The target is a DUF2218 domain-containing protein from Salinivibrio, possibly a single domain of it.

Target sequence: MPSMTTMIESEHAPRYLQTLCRHFGRKVEASWDEQTGRVHFPAGVCDMQVQGTQLRFTCHADDEASLTLVTETVSSHIEMFARREALPHQWQCVADA

The site is mostly helical, with an adjoining strand and loops, and the binder is a nanobody, numbered sequentially along its chain.

Starting nanobody: QLQLVETGGGLVKPGGSLRLSCVVSGFPLSYPLMAWVRQAPGKELEWVSSILSLLDEIYYEDSVKGRFTISTDNAKNTLYLQMSSLKPEDTAVYYCARGPGFFTLSGYWGQGTQVTVSS

Backbone model:
């Protein structure tokens, strides 16, 4: 199963987890607590984990096209909610299953 | 292959209306973030409007809010921009774009369609 991961660094990382999961949860299934989150998009799943000031995103999908849809959706919302803060990130392939 | 084809541009008088269409192939329109951007002669690219149908997210640049309406017909895989109360400053080449951001000018773009608002 294709997977990609990225990470953002911010002292606001816990707040971004809450904001992203709450936003996505308005329209799709999402569950989260103070340090983890999981969002079920039609094309795939995004897992989120906060560790200190790091917020890691790991996305999974059945094929590369679906994975691209998931990662693009996550990236666009990072940009929307953190646009007063430059949060560069690069998606990297994960050894798949 | 991914393709974005814009149509519906033309010459129109101030106060007039046009509807731009963007036929999308190679991906389902309802899922990715879609946008309209424009470039006026001698100007930099300007974001106009964005839509993500999956989450009911629609945004407009301030100067077009209330005059332009973005929408999709997911069955036809077509993105629309209904423009009304057109002004000379709306004169530009309009591009249909896909992601990655709501307010960014990056992503896949079509060839563009010319809109000219002139007396």
């Amino acid at each position: 199963m294709p997977s990609m991961t990225t990470m953002i660094e911010s002292e606001h990382a816990p707040r971004y987890l809450q904001t992203l999961c709450r936003h996505f949860g308005r329209k799709v299934e999402a569950s989260w607590d103070e340090q983890t989150g999981r969002v079920h998009f039609p094309a795939g799943v995004c897992d989120m984990q906060v560790q200190g000031t790091q917020l890691r995103f790991t996305c999974h999908a059945d094929d590369e096209a679906s994975l691209t849809l998931v990662t693009e959706t996550v990236s666009s919302h990072i940009e929307m909610f953190a646009r007063r803060e430059a949060l560069p990130h690069q998606w990297q392939c994960v050894a798949d299953a | 292959q991914l393709q974005l084809v814009e149509t519906g541009g033309g010459l129109v008088k101030p106060g007039g209306s046009l509807r731009l269409s963007c036929v999308v192939s190679g991906f389902p329109l309802s899922y990715p973030l879609m946008a309209w951007v424009r470039q006026a002669p001698g100007k930099e690219l300007e974001w106009v409007s964005s839509i993500l149908s999956l989450l009911d997210e629609i945004y407009y640049e301030d100067s077009v809010k209330g005059r332009f309406t973005i929408s999709t017909d997911n069955a036809k895989n077509t993105l629309y921009l209904q423009m009304s109360s057109l002004k000379p400053e709306d004169t530009a080449v309009y591009y249909c774009a896909r992601g990655p951001g709501f307010f960014t000018l990056s992503g896949y773009w079509g060839q563009g369609t010319q809109v000219t608002v002139s007396s």

Initially, the nanobody's CDR1 rests near target L69, CDR2 meets target H23, F24, K27, P42 and H77, and CDR3 follows the target helix from E72 to R83. Every structure and change in binding here is computed, not measured. Each mutant is built on, and compared with, the parent sequence, meaning the best nanobody so far.

Think of E57G as a large downgrade to predicted binding. In the parent sequence, this CDR2 glutamate hydrogen-bonds to target H23 and H77. Glycine has no side chain to bridge the histidines, and the mutant cannot be placed reliably on the target, suggesting that the bridge is an anchor. E57 stays.

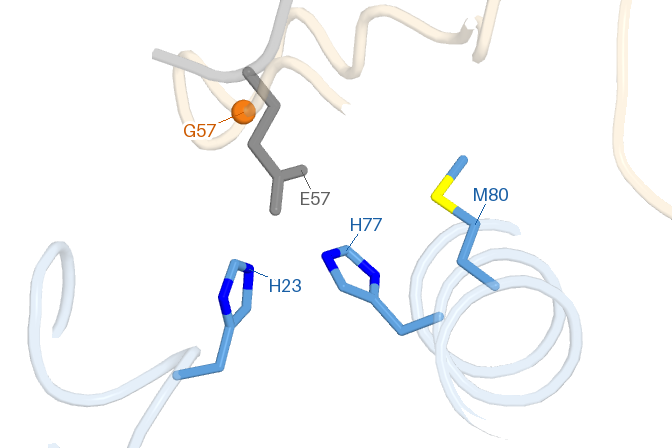
E57G beside target H23, H77 and M80, with the old side chain gray, the new residue orange and the target's residues blue. Only one of the repeated predictions is pictured each time, with dashes for its possible hydrogen bonds; a bond that most other predictions lack is treated as absent in the text.

With F103L in CDR3, predicted affinity is about unchanged. The phenylalanine lies against target R83, whereas leucine only grazes target E79. The nanobody shifts, bringing its Y31 and P32 onto target E72 and its L33 onto target S76, while losses include the salt bridge from its R98 to target E72. These changes may roughly cancel, and F103 is kept.

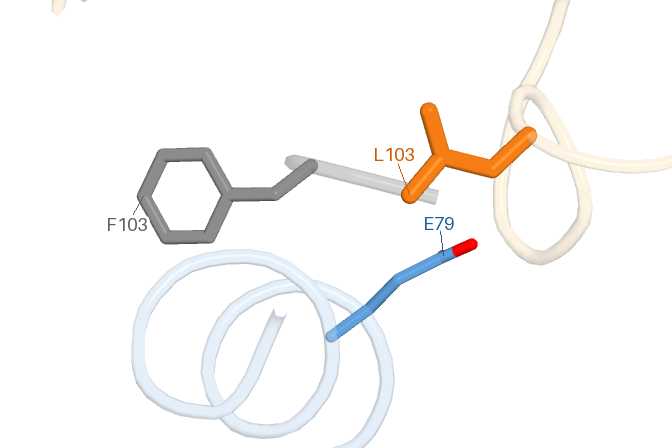
F103L near target E79, with the old binder laid onto the new pose.

The double mutant L55F and G99L is predicted to engage the target more strongly than the parent sequence. In CDR2, L55 contacts target F24 and K27; the larger ring also reaches target V28 and F41, and a backbone hydrogen bond forms with target R26. In CDR3, L99 skims target E72, where glycine had no steady contact, and neighbouring P100 settles against that glutamate. Aromatic packing is a plausible cause, though neither substitution is tested alone. Both are carried forward.

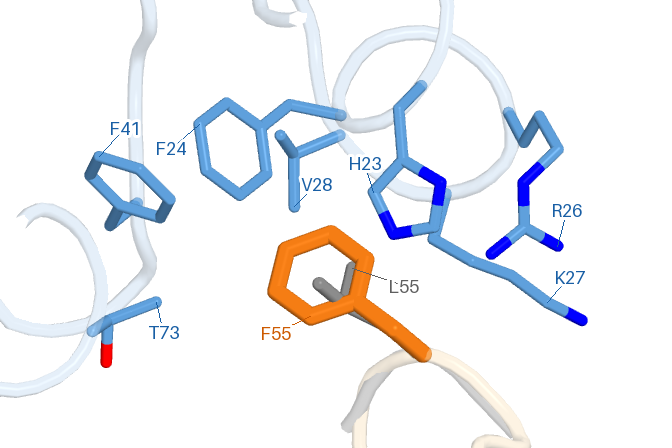
L55F among target F24, R26, K27, V28 and F41.

Once L54Y is introduced into CDR2, the nanobody is expected to bind more loosely. Tyrosine keeps leucine's contact with target P42 and adds target V28, but the binder's F55 trades V28 for target T73. The adjacent rings may be competing for space, and L54 remains.

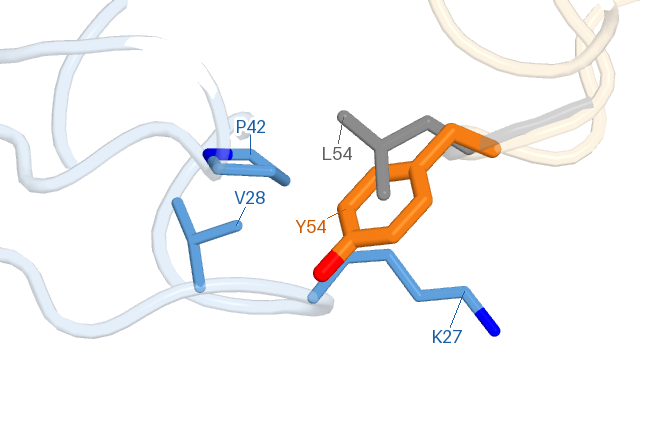
L54Y beside target K27, V28 and P42.

Carrying T104D, the nanobody is predicted to attach less firmly. Neither threonine nor aspartate makes a lasting target contact from this CDR3 position, so the contacts do not explain the loss. The substitution is dropped.

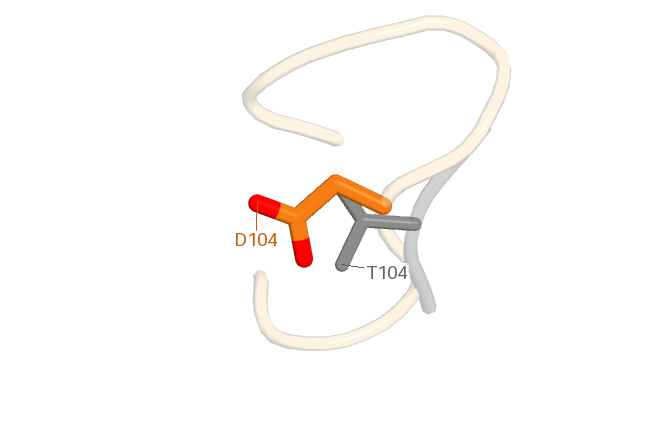
T104D, with no target residue close enough to draw.

For L54V with E57Y, computed affinity falls far below that of the parent sequence. No dependable binding geometry emerges. Valine shortens the side chain that met target P42, while tyrosine puts a bulky, neutral ring where a carboxylate bridged target H23 and H77. The latter echoes E57G, although either change could contribute. Neither is retained.

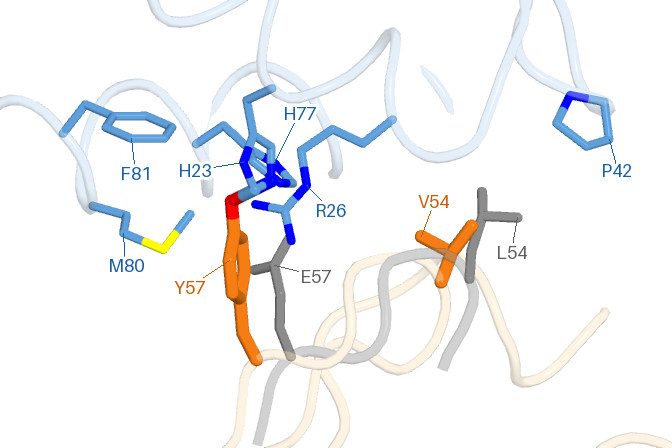
E57Y and L54V with target H23, P42, H77 and M80.

The CDR3 pair R98I and G101S amounts to a severe setback for predicted binding. Isoleucine cannot reproduce the arginine's salt bridge to target E72, and serine adds a side chain where glycine passed close to target S76 and E79. The modelled placement becomes uncertain, perhaps through lost charge pairing or a less flexible loop. The parent sequence stands.

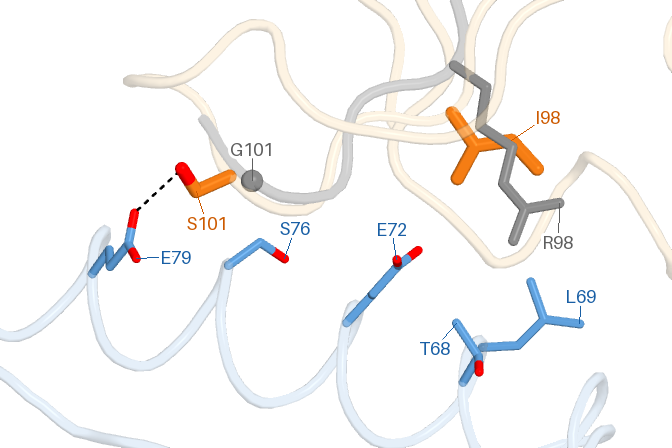
R98I and G101S along target L69, E72, S76 and E79.

Next come D56Q and G101K, and predicted affinity worsens sharply. D56 in CDR2 forms a salt bridge with target K27, which neutral glutamine cannot do, and lysine introduces bulk and charge at the glycine near target S76 and E79. Without a trustworthy model of the complex, either remains a possible cause. Both are discarded.

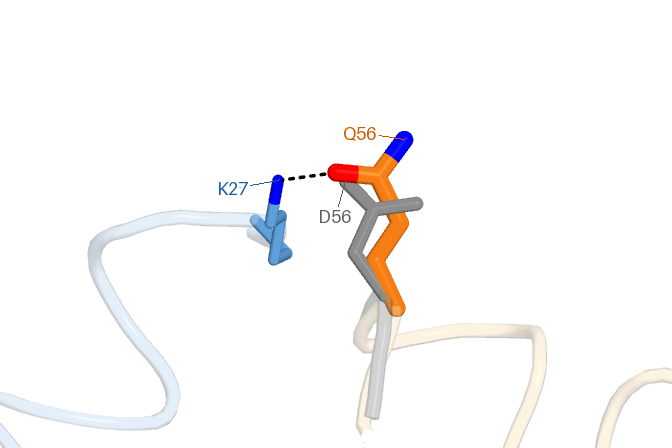
D56Q beside target K27.

The mutant combining D56I and E57S is predicted to engage far less strongly than the parent sequence. It removes the adjacent CDR2 carboxylates that paired with target K27, H23 and H77, and finds no convincing position. This part of the target appears to favor acidic partners, and both acids stay.

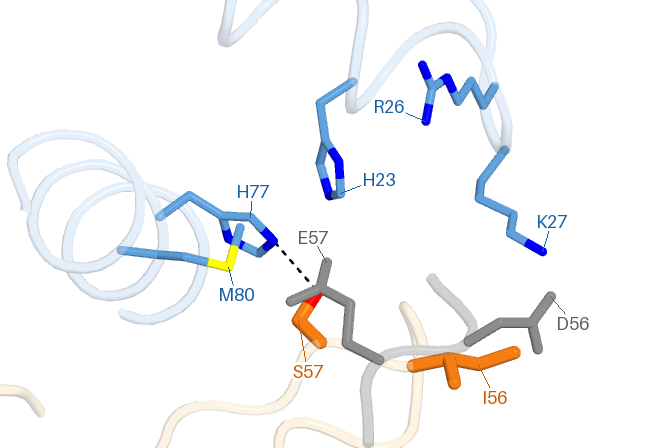
E57S and D56I facing target H23, R26, K27 and H77.

With R98N and F102Q in place, modelled binding is much looser. Asparagine lacks the charge that paired with target E72, and glutamine replaces the CDR3 ring lying across target S76 and M80. The arrangement is too uncertain to assign new contacts, but losing both charge and hydrophobic surface probably weakens CDR3's hold on the helix. Neither is kept.

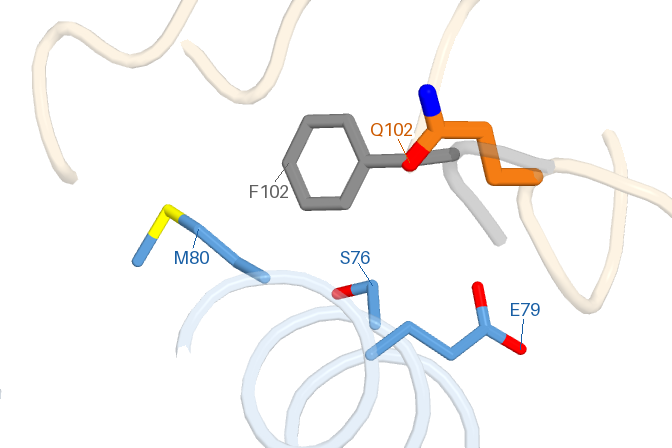
F102Q near target S76, E79 and M80.

Bearing F55Q and P100D, the nanobody is expected to attach far less firmly. A polar amide replaces the ring nestled among target F24, K27, V28 and F41, and an acid replaces the proline against target E72. Lost packing and charge repulsion are both reasonable suspects, though there is no reliable structure to check them against. The parent sequence is unchanged.

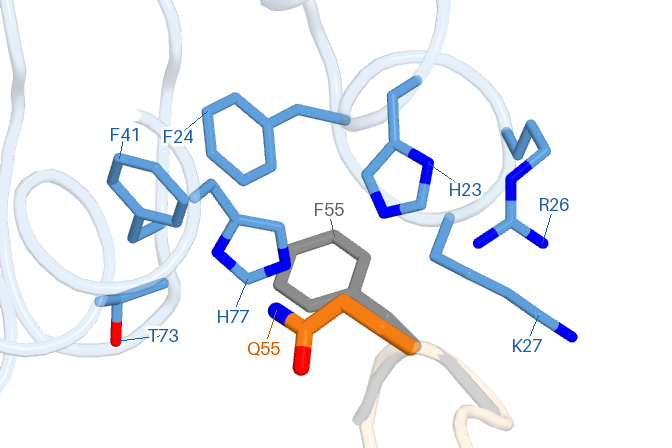
F55Q among target F24, K27 and F41, with the mutant laid onto the earlier design's pose.

For P32V in CDR1, computed affinity rises above that of the parent sequence. Valine touches target L69 just as proline did, and the binder's Y31 loses its own contact there, so the contacts offer no clear reason. Freeing the backbone from proline's constraint might help. V32 is carried forward.

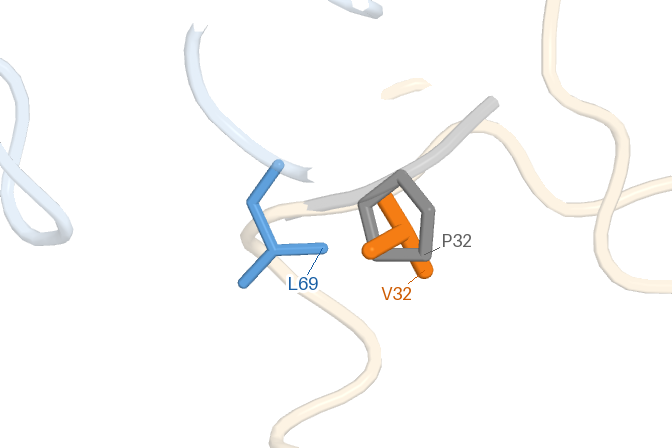
P32V beside target L69.

Think of F55L with L99G as a step down in predicted binding. Restoring these original residues leaves L55 against target F24, K27 and now H77, with the backbone hydrogen bond to target R26 intact, but without target V28 and F41. Position 99 has no steady contact either way, while binder V32 leaves target L69 and binder P100 leaves target E72. This supports F55 and L99 as a pair, and both remain.

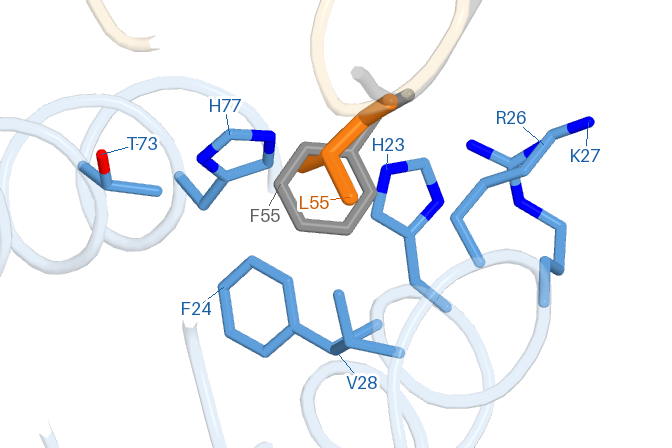
F55L among target F24, K27, V28 and H77.

With F103H, predicted affinity worsens. In the current parent sequence the phenylalanine leans on target E79; histidine only brushes it, and binder D56 loses its packing against target K27. Since leucine was tolerated earlier, hydrophobicity may matter more here than having a ring. F103 stays.

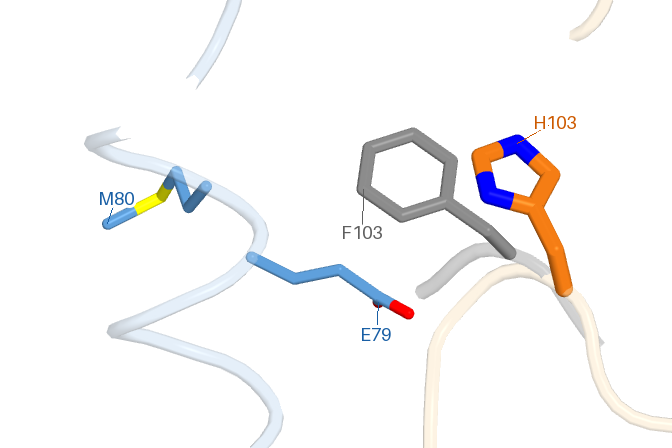
F103H near target E79 and M80.

The E57D and P100R mutant is modelled as engaging less strongly than the parent sequence. Aspartate still hydrogen-bonds to target H23 and H77 but no longer lies against them, and binder L54 and D56 lose packing with target V28 and K27, respectively. Arginine keeps proline's contact with target E72 and adds a salt bridge. The shorter acid may draw CDR2 out of position, although the two effects cannot be separated. Both are dropped.

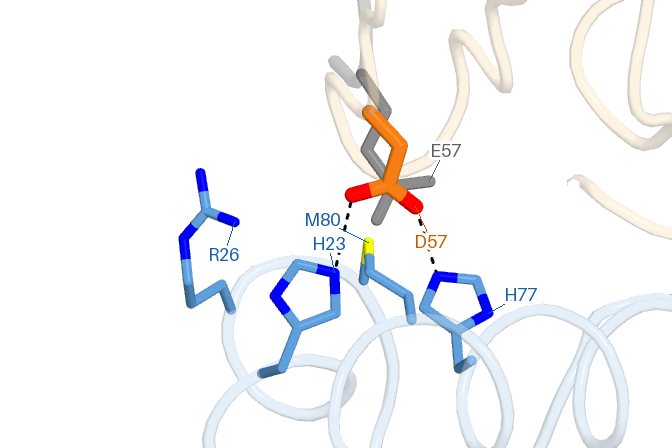
E57D beside target H23, R26, H77 and M80.

Once L52F and P100L are introduced, the nanobody is predicted to bind much more tightly. L52 in CDR2 scarcely reaches target H77, whereas phenylalanine sits against both T73 and H77, apparently filling spare room. L100 preserves the contact with target E72, and binder F102 and F103 gain backbone hydrogen bonds to target E79, perhaps because CDR3 can settle without the proline. Binder P28 takes over from V32 at target L69. The substitutions share the credit, and both enter the parent sequence.

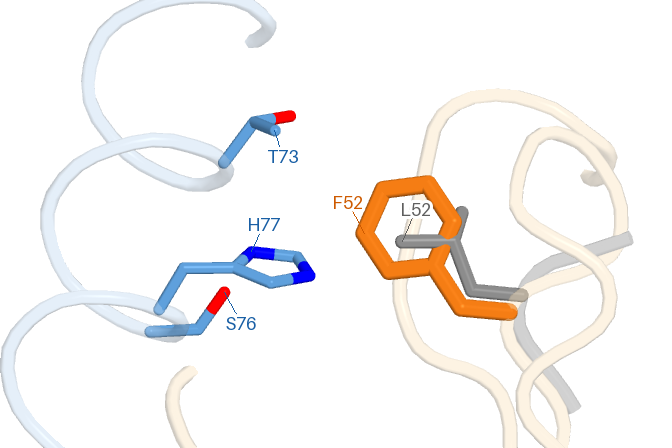
L52F beside target T73, S76 and H77.

Carrying Y31V in CDR1, the nanobody is expected to attach about as firmly as before. Valine keeps tyrosine's contact with target P42 and picks up target L69, which binder P28 gives up. The ring seems dispensable, but with no clear gain, Y31 remains.

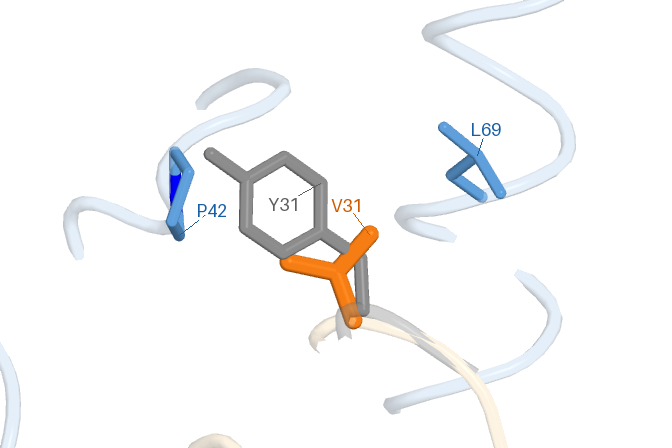
Y31V near target P42 and L69.

For Y59Q with F102I, computed affinity drops steeply relative to the parent sequence. Position 59 in CDR2 only skims target M80 with either side chain. Isoleucine at 102 keeps the backbone hydrogen bond to target E79 and rests against that residue, but loses the ring's coverage of target S76, H77 and M80; binder F103 also leaves target R83. That lost coverage seems the likelier cause, though it is not isolated. Neither substitution is kept.

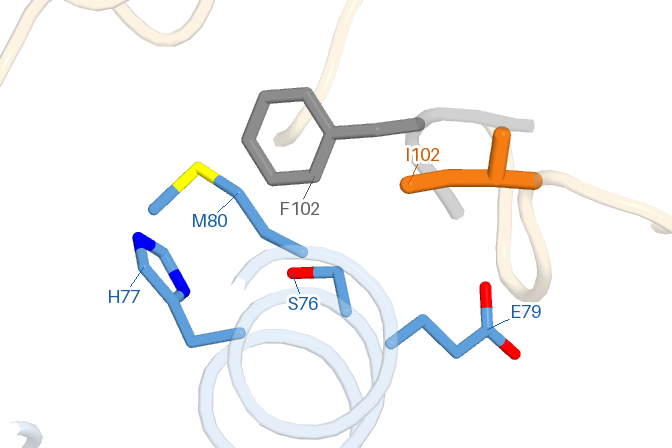
F102I beside target S76, H77, E79 and M80.

Y31S with F55I counts as a major downgrade to predicted binding. Serine contacts target L69 instead of P42. Isoleucine retains target F24 and F41 but loses K27, V28 and the backbone hydrogen bond to R26, and the CDR3 backbone bonds to target E79 disappear too. The smaller, branched side chain may seat the nanobody poorly, although serine could contribute. Both are discarded.

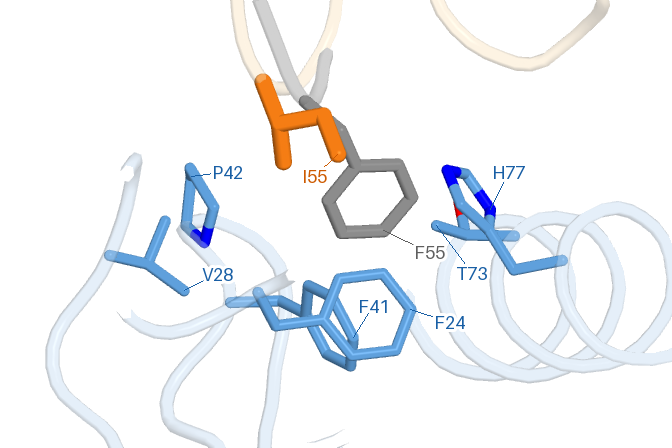
F55I among target F24, V28 and F41, with the old binder laid onto the new pose.

The best design overall carries P32V, L52F, L55F, G99L and P100L. Its interface is modelled with confidence, and its predicted binding is far better than the starting nanobody's.

Final sequence: QLQLVETGGGLVKPGGSLRLSCVVSGFPLSYVLMAWVRQAPGKELEWVSSIFSLFDEIYYEDSVKGRFTISTDNAKNTLYLQMSSLKPEDTAVYYCARLLGFFTLSGYWGQGTQVTVSS

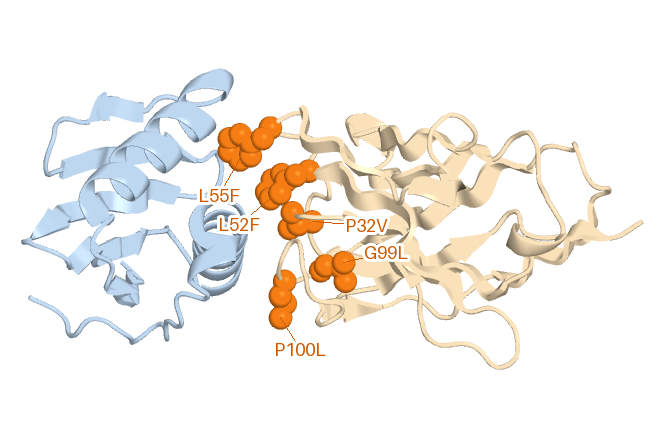
The final complex, with the target pale blue, the binder pale orange and the side chains that differ from the start as orange spheres.

Against this target, the predictions favor aromatic packing flanked by matched charges. In the binder's CDR2, that means phenylalanine at 55 against target F24, K27, V28 and F41, phenylalanine at 52 against target T73 and H77, an acid at 56 for target K27, and glutamate at 57 bridging target H23 and H77. In CDR3, they favor arginine at 98 and leucine at 100 facing target E72, phenylalanine at 102 over target S76, H77 and M80, and a hydrophobic residue at 103, with backbone hydrogen bonds to target E79. Valine is preferred to proline at binder position 32, while 31 accepts tyrosine or valine.

The predictions disfavor removing the binder's charges at 56, 57 or 98, replacing its rings at 55 or 102, enlarging G101, or introducing tyrosine at 54, histidine at 103 or aspartate at 104. Many of these preferences rest on paired substitutions, so they are safest read as a description of the interface as a whole.